Designing a minibinder against a cyanobacterial Tox-REase-2 domain

Our starting design is a 65-residue minibinder that lays its second and third helices against a Tox-REase-2 domain-containing protein from Cyanophyceae. All the structures and binding effects we discuss are computed, and none has been measured.

Here is the target, possibly one domain of the full protein: MSESIENWIKALPKRSTPTYSQRYQFQIKYCGTEEIQVKDGGEQIWADGINTQTGELLEAKFVDNPTNSPYVSGSNIPPFIRTKIVNDVENEFRRYAAVINDPNTPVESLQVIVNIQEAVPFFENLLKKYNIQGHVVVRF

Here is the starting binder: QDIEADRYLLRSADEIKAEGVRRGLSPEKLSQNSSYIDDVVAAADPRKADEAIAFKREILAYLLQ

Here is the predicted structure of the unmutated complex.
Amino acid sequence: MSESIENWIKALPKRSTPTYSQRYQFQIKYCGTEEIQVKDGGEQIWADGINTQTGELLEAKFVDNPTNSPYVSGSNIPPFIRTKIVNDVENEFRRYAAVINDPNTPVESLQVIVNIQEAVPFFENLLKKYNIQGHVVVRF
Amino acid sequence: QDIEADRYLLRSADEIKAEGVRRGLSPEKLSQNSSYIDDVVAAADPRKADEAIAFKREILAYLLQ
């Protein structure tokens, strides 16, 4: 498993776009310093990382202010802005689903890493909606 | 209202915030709304640049009303 995933990763494009933001620091802390472009026959996405031990794709979602986050139910974010962000994130998860559910890829699941408990239901619902094996974890 | 100028000026979350301030947005109101501006940029599809610029204009119009 892990050796096969490591060989697969070697051939994939990688990128790093370092910043000083809390969002980027959270991403590299839990997902690694390089984003990896993963594909199936028709979809592609830049994963924040890959756990080669478990075959998990890693996606960090940092919430800076829960009172206006699109990922927190009942937050004060303007509805038209919430709708746009949610639509874009759903398209991202649709692409994750295509890669993970392709039997020809060695990755098997998605771990979504959030920094607040209040964001967990949103991402758990996306995993269910798009039939993605995986789970959401809270990290600080 | 020049889309081409806005494409150059509104590429990042920080540029959107700076443009809001130049157009008269108070620092307090920007601070209260800055987090989801970051979320908009983080979630945007870079392959749809014109759509992203148009939406950033909608955000600025909303904040400046």
């Amino acid at each position: 498993m892990s050796e096969s995933i490591e060989n697969w990763i070697k051939a994939l494009p990688k990128r790093s776009t370092p910043t000083y933001s809390q969002r980027y620091q959270f991403q590299i802390k839990y997902c690694g310093t390089e984003e990896i472009q993963v594909k199936d026959g028709g979809e592609q996405i830049w994963a924040d990382g890959i756990n080669t031990q478990t075959g998990e794709l890693l996606e960090a979602k940092f919430v800076d202010n829960p009172t206006n986050s699109p990922y927190v139910s009942g937050s004060n974010i303007p509805p038209f802005i919430r709708t746009k962000i949610v639509n874009d994130v759903e398209n991202e998860f649709r692409r994750y689903a295509a890669v993970i559910n392709d039997p020809n890829t060695p990755v098997e699941s998605l771990q979504v890493i959030v920094n607040i408990q209040e964001a967990v239901p949103f991402f758990e619902n996306l995993l269910k909606k798009y039939n993605i094996q995986g789970h959401v974890v809270v990290r600080f | 209202q020049d889309i081409e100028a806005d494409r150059y000026l509104l590429r990042s979350a920080d540029e959107i915030k700076a443009e809001g301030v130049r157009r008269g947005l108070s620092p307090e109101k920007l601070s209260q709304n800055s987090s989801y501006i970051d979320d908009v940029v983080a979630a945007a599809d870079p392959r749809k640049a014109d759509e992203a610029i148009a939406f950033k204009r909608e955000i600025l119009a909303y904040l400046l009303q």

On the binder's second helix, Tyr36 lies against the target's Asn68, Ile77, Pro78 and Ile81, and Val40 meets Ile85. Asp39 forms a salt bridge with the target's Arg23, while Gln32 and Ser35 make hydrogen bonds to its Asn68 and Asn65. From the binder's third helix, Phe55 covers the target's Phe80, Ile81 and Lys84, Tyr62 rests on Pro78 and Phe80, and Glu51 pairs with Lys84. Each mutant is built from, and compared with, the best so far, which we call the working design.

We begin with Y36R, in the second helix, which is predicted to impair binding severely. The tyrosine sits among largely nonpolar target residues, and with arginine the binder cannot be placed reliably. A charge is probably a poor substitute for a ring there.

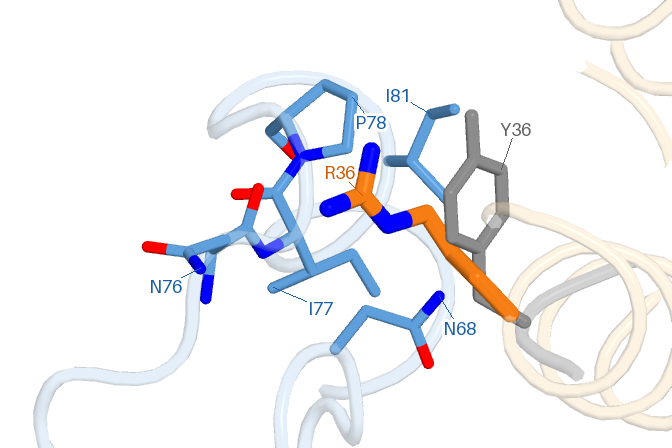
Y36R laid onto the earlier pose near target Asn68, Ile77, Pro78 and Ile81, with the old side chain gray, the new one orange and target residues blue. In every panel, a dashed line is a polar contact in that particular model; only those that persist from model to model count as bonds in the text.

D6H, in the first helix, is about level by the score. Asp6 has no lasting contact, whereas histidine reaches the target's Arg15 and Thr17. The binder's Ile3 also meets Arg15, but its Glu51 packs less against Lys84, so the changes may cancel. We keep the starting design.

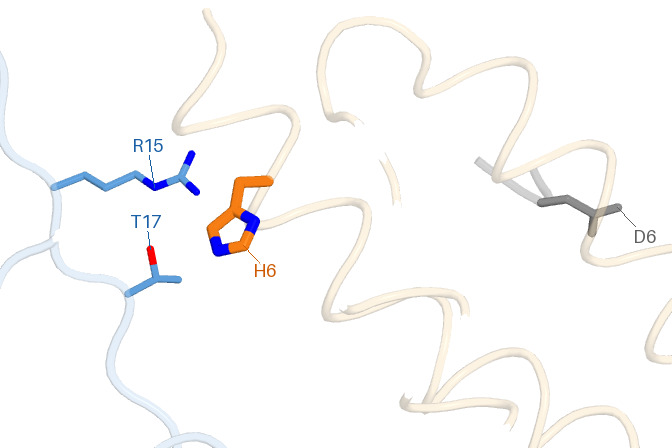
D6H beside target Arg15 and Thr17, with the old binder laid onto the new pose.

Y62W, in the third helix, brings a large predicted loss. Tyrosine touches both Pro78 and Phe80 of the target, while tryptophan holds only Phe80. The binder's Ser35 hydrogen bond and Glu51 salt bridge also disappear, suggesting that the bulkier ring shifts the fit.

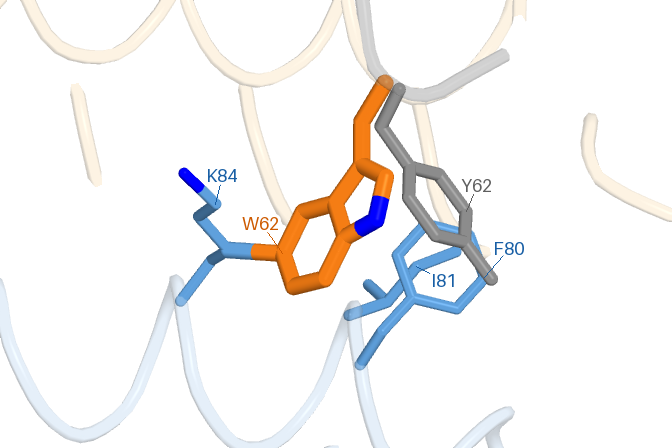
Y62W near target Phe80, Ile81 and Lys84, with the old binder laid onto the new pose.

With D39Q, in the second helix, the mutant is far inferior by the score. Aspartate pairs with the target's Arg23 and leans on Pro70, and with glutamine no dependable complex emerges. The longer, neutral amide cannot form that salt bridge, which is a likely cause.

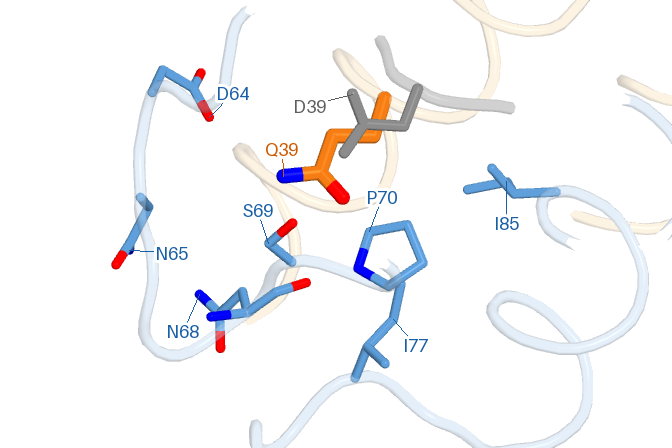
D39Q among target Asp64, Asn65, Asn68, Ser69 and Pro70.

F55Y adds just a hydroxyl in the third helix and is predicted to impair binding greatly. Of phenylalanine's target partners, tyrosine keeps Lys84 and loses Phe80 and Ile81, while the binder's Ser35 leaves Asn65. The polar tip may be hard to accommodate on this greasy patch.

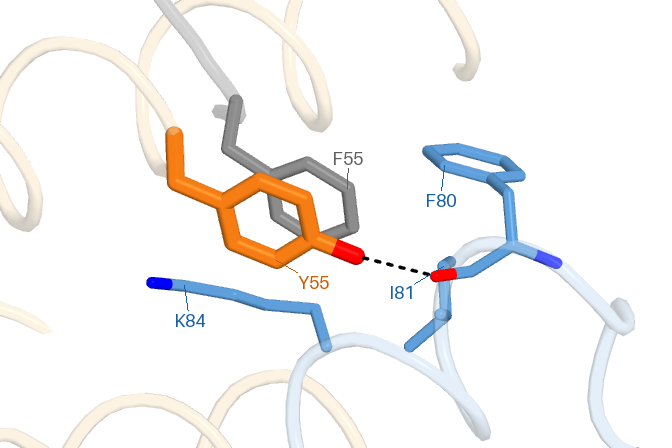
F55Y with target Phe80, Ile81 and Lys84.

Next, E19A in the first helix and A43S in the second together give a large predicted loss. Position 19 stays clear of the target. Ala43 grazes the target's Ile85, Asp88 and Val89, and serine does much the same, adding Glu92. The binder's Glu51 loses its salt bridge to Lys84, but we cannot say which mutation is responsible.

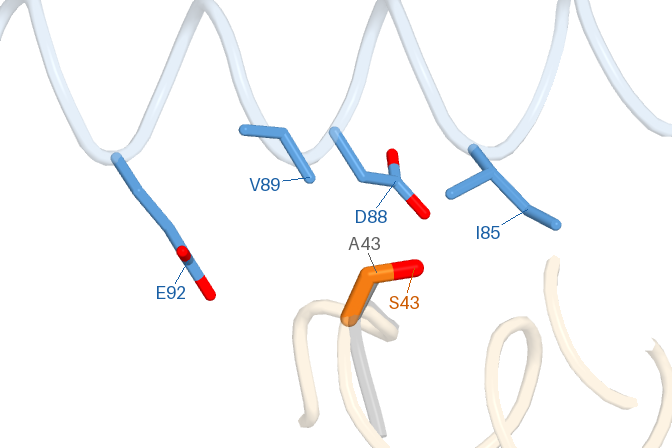
A43S near target Ile85, Asp88, Val89 and Glu92.

A43K, paired with R47Q in the following loop, is also far inferior by the score. Removing Arg47 should relieve repulsion from the target's Arg95, yet the binder has no trustworthy placement. Lysine may be too large for alanine's space, though the pair leaves that unproven.

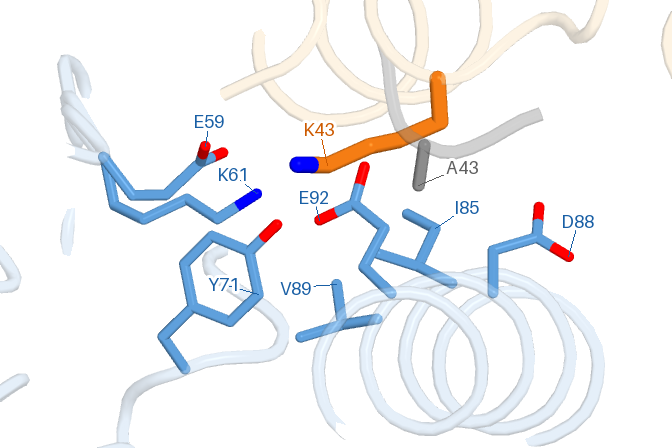
A43K with target Lys61, Tyr71, Ile85, Asp88 and Glu92.

R7E in the first helix, together with N33L in the second, is predicted to improve binding. Arg7 has no regular partner, and glutamate only brushes the target's Thr17. Leucine gives up Asn33's faint contact with the target's Asn68. The larger changes lie elsewhere: the binder's Asp2 now hydrogen-bonds to the target's Gln37 and Trp46 and lies against that tryptophan, while Gln32 and Ser35 lose their original hydrogen bonds.

The binder seems to settle with its first helix more engaged. Glutamate may suit the neighborhood of the target's Arg15, and leucine favors helices, but neither mutation can be credited alone. Both go into the working design.

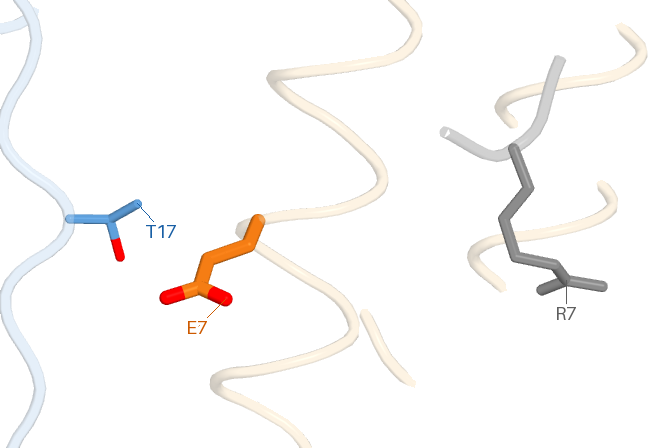
R7E beside target Thr17, with the old binder laid onto the new pose.

On this new background, D38H with D39E, neighbors in the second helix, is a large predicted loss. Histidine removes Asp38's like-charge encounter with the target's Asp64, but the longer Glu39 creates another. Glu39 keeps the Arg23 salt bridge while losing Ile85, and the binder's first helix loses contacts with Arg15 and Thr17. Evidently the salt bridge alone is not enough.

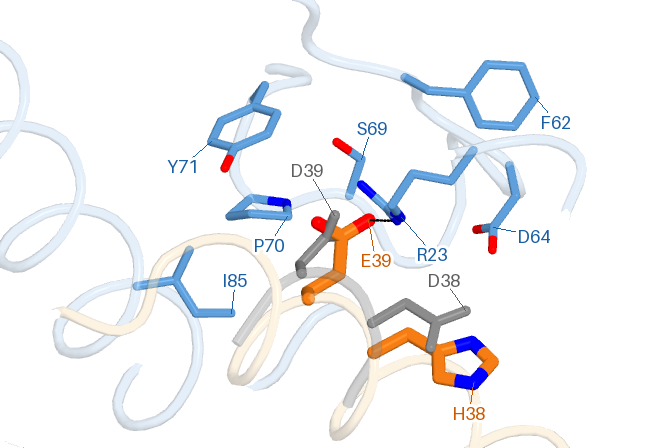
D39E and D38H near target Arg23, Asp64, Pro70 and Ile85.

Y62K, back in the third helix, is predicted to impair binding sharply. The tyrosine ring covers the target's Pro78 and Phe80, and with lysine the complex becomes uncertain. Recalling tryptophan, we can infer that this site wants a flat side chain of about tyrosine's size.

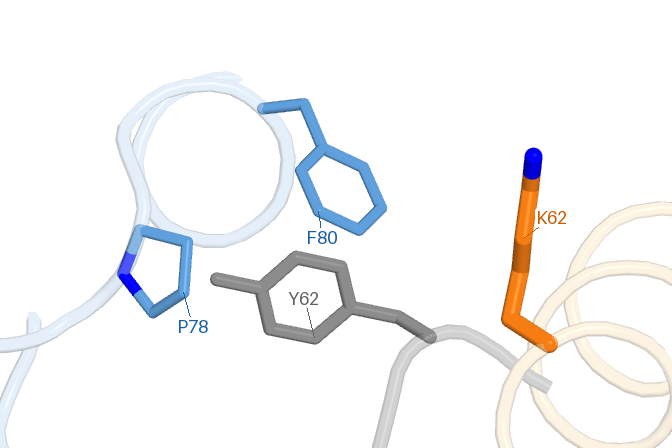
Y62K laid onto the earlier pose beside target Pro78 and Phe80.

Y36R returns with a second-helix neighbor, D38L, and the mutant is far inferior by the score. Leucine removes the charge near the target's Asp64, but again no reliable arrangement appears. Arginine alone did the same on the starting design, so losing the tyrosine's contacts could explain it.

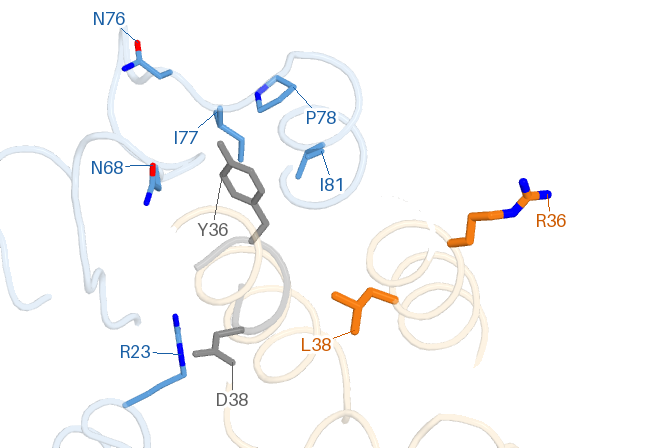
Y36R and D38L laid onto the earlier pose near target Arg23, Asn68, Ile77, Pro78 and Ile81.

L33P, in the second helix, produces a large predicted loss. Neither residue holds on to the target, yet the binder's Asp2 loses Gln37 and Trp46. Proline lacks the backbone hydrogen a helix needs, so it may distort the scaffold and displace distant contacts.

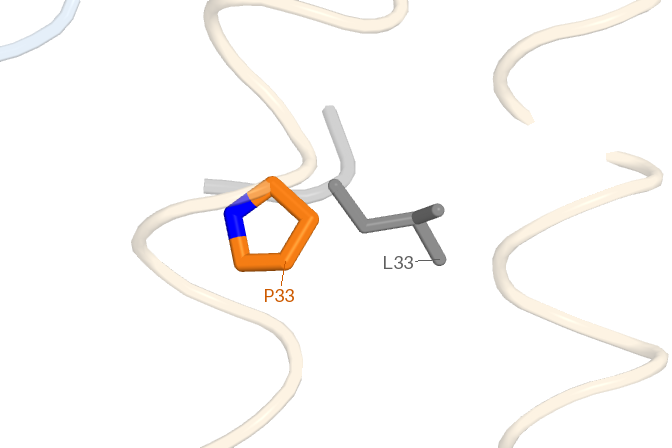
L33P, with no target residue close enough to be drawn.

Y36D is predicted to impair binding heavily. The short carboxylate offers little to the target's Ile77, Pro78 and Ile81, which tyrosine covers, and the binder finds no convincing position. Both signs of charge have now fared badly here, pointing to a need for nonpolar surface.

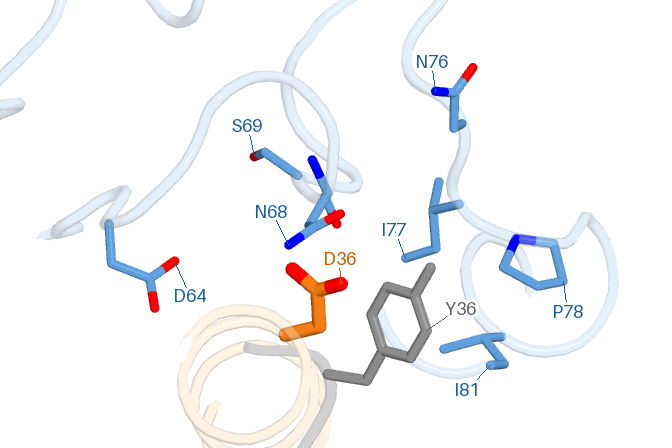
Y36D laid onto the earlier pose near target Asn68, Ile77, Pro78 and Ile81.

F55L is inferior by the score, plainly but less drastically. Leucine retains the target's Phe80 and Lys84 but loses Ile81. The binder's Glu58 picks up Phe80, and Ser35 drops the hydrogen bond it makes to Asn68 in the working design. Both replacements for Phe55 lose Ile81, which suggests that phenylalanine's shape matters as well as its greasiness.

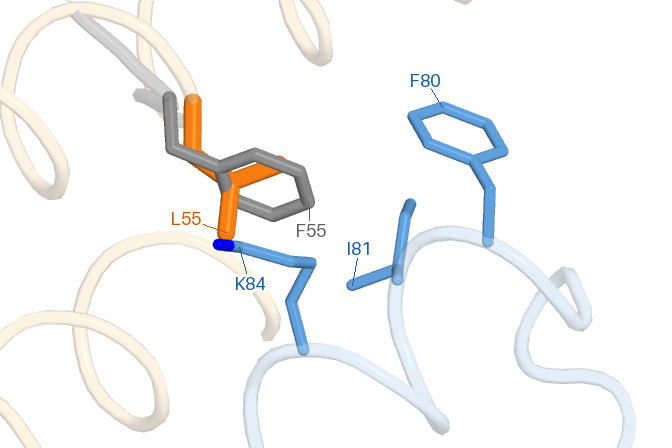
F55L with target Phe80, Ile81 and Lys84.

D38R, in the second helix, gives a predicted loss. It turns the repulsion from the target's Asp64 into a salt bridge, but the binder's Ser35 loses both its hydrogen bond and its packing with Asn68. An exposed ion pair may be worth less than the fit it disturbs.

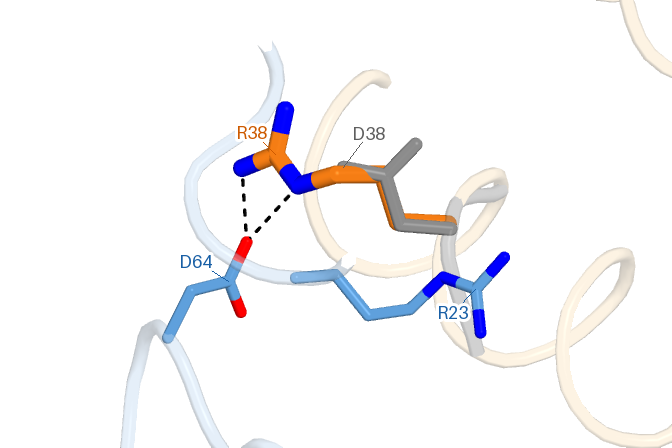
D38R near target Arg23 and Asp64.

E58Y, in the third helix, is far inferior by the score. Glu58 has no persistent target contact, yet with tyrosine the binder cannot be docked with any certainty. The contacts do not explain this result.

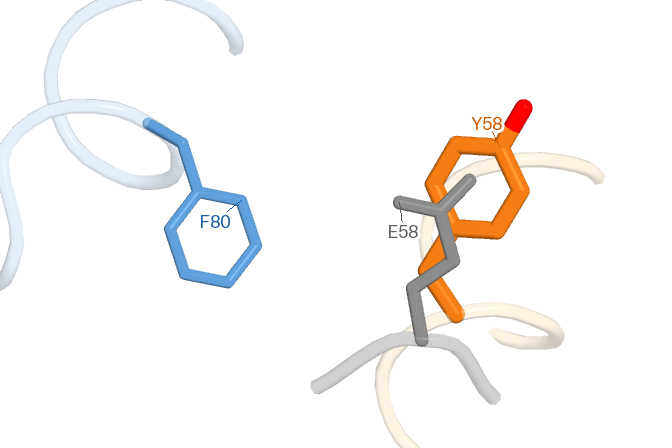
E58Y laid onto the earlier pose beside target Phe80.

Q32R, in the second helix, leaves predicted binding essentially unchanged. Glutamine skims the target's Asn68, and arginine skims both Asn68 and Pro78. Such glancing contacts probably contribute little, and we retain glutamine.

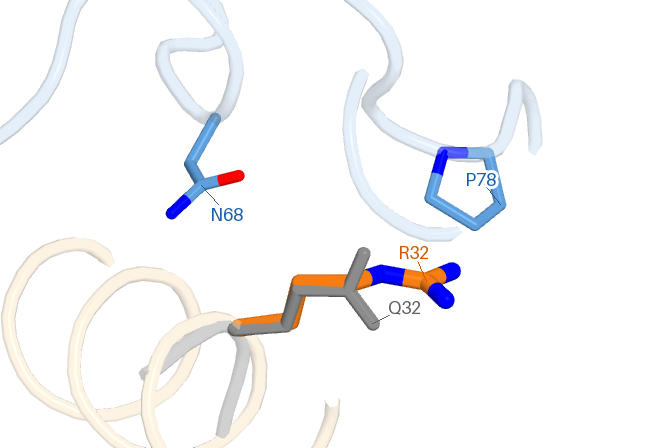
Q32R near target Asn68 and Pro78.

Now D6H comes up again, and it is superior by the score. In this working design, Asp6 forms a salt bridge with the target's Arg15 but also sits near its Glu35. Histidine stays against Arg15, giving up the bridge and escaping the repulsion. The binder's Ile3 gains the target's Trp46, while Asp2 loses its hydrogen bond to that residue.

Why does this differ from before? Perhaps only with the first helix engaged does Asp6 come close enough to the target's Glu35 for its removal to pay. His6 joins the working design.

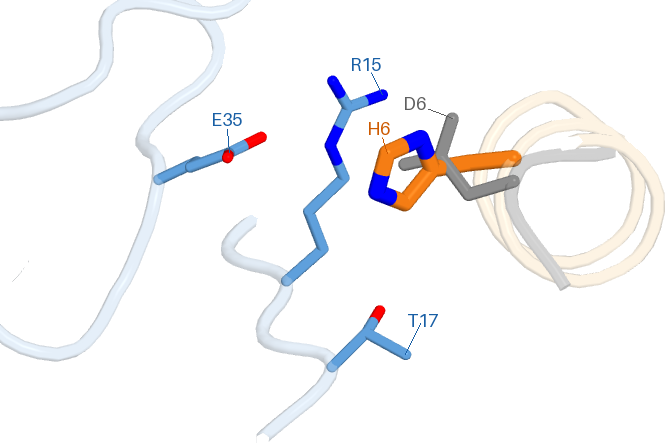
D6H with target Arg15, Thr17 and Glu35.

E28V, in the second helix, makes no appreciable difference by the score. Neither side chain engages the target consistently, which fits that result, and glutamate stays.

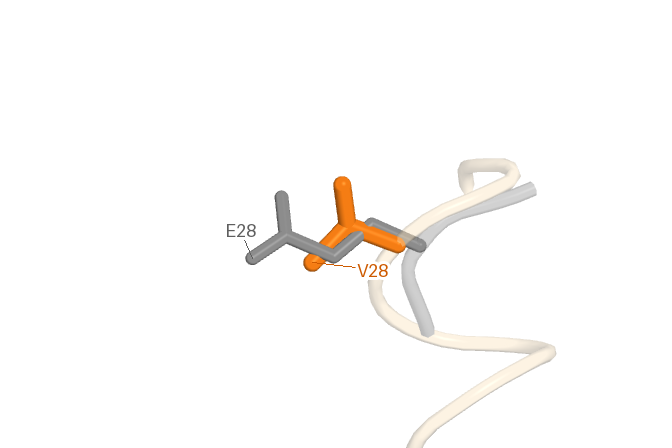
E28V, with no target residue close enough to be drawn.

The best design overall therefore carries D6H, R7E and N33L. It is far superior to the start by the score, and its interface is modelled with confidence.

Here is its sequence: QDIEAHEYLLRSADEIKAEGVRRGLSPEKLSQLSSYIDDVVAAADPRKADEAIAFKREILAYLLQ

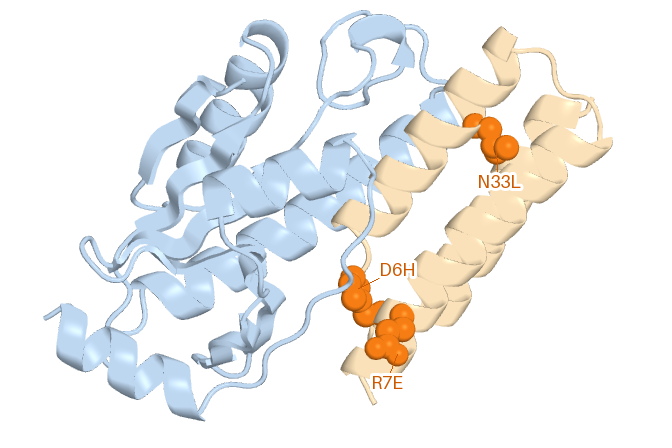
The final complex, with the target pale blue, the binder pale orange and side chains that differ from the start as orange spheres.

So what does this target want? The predictions favor a nonpolar center, with the binder's Tyr36, Phe55 and Tyr62 covering the target's Ile77, Pro78, Phe80 and Ile81, supported by Val40 on Ile85 and Ile59 on Ile81. They favor a short acid at binder position 39, facing Arg23, with Ser35 hydrogen-bonding to the target's Asp64 and Asn68. They also favor an engaged first helix, where Asp2 and Ile3 meet the target's Gln37 and Trp46, His6 lies on Arg15, and Leu10 reaches Thr17. Glu7 and Leu33 are supported only as a pair.

On the binder, the predictions argue against charges at 36 or 62, a larger ring at 62, tyrosine or leucine at 55, tyrosine at 58 and proline at 33. Alanine is the cautious choice at 43, where replacements came only in pairs. Finally, the like charges left at Asp38 and Arg47 look tempting to fix, but every mutant that changes either one brings a predicted loss, so judge a new charge pair by what happens across the whole interface.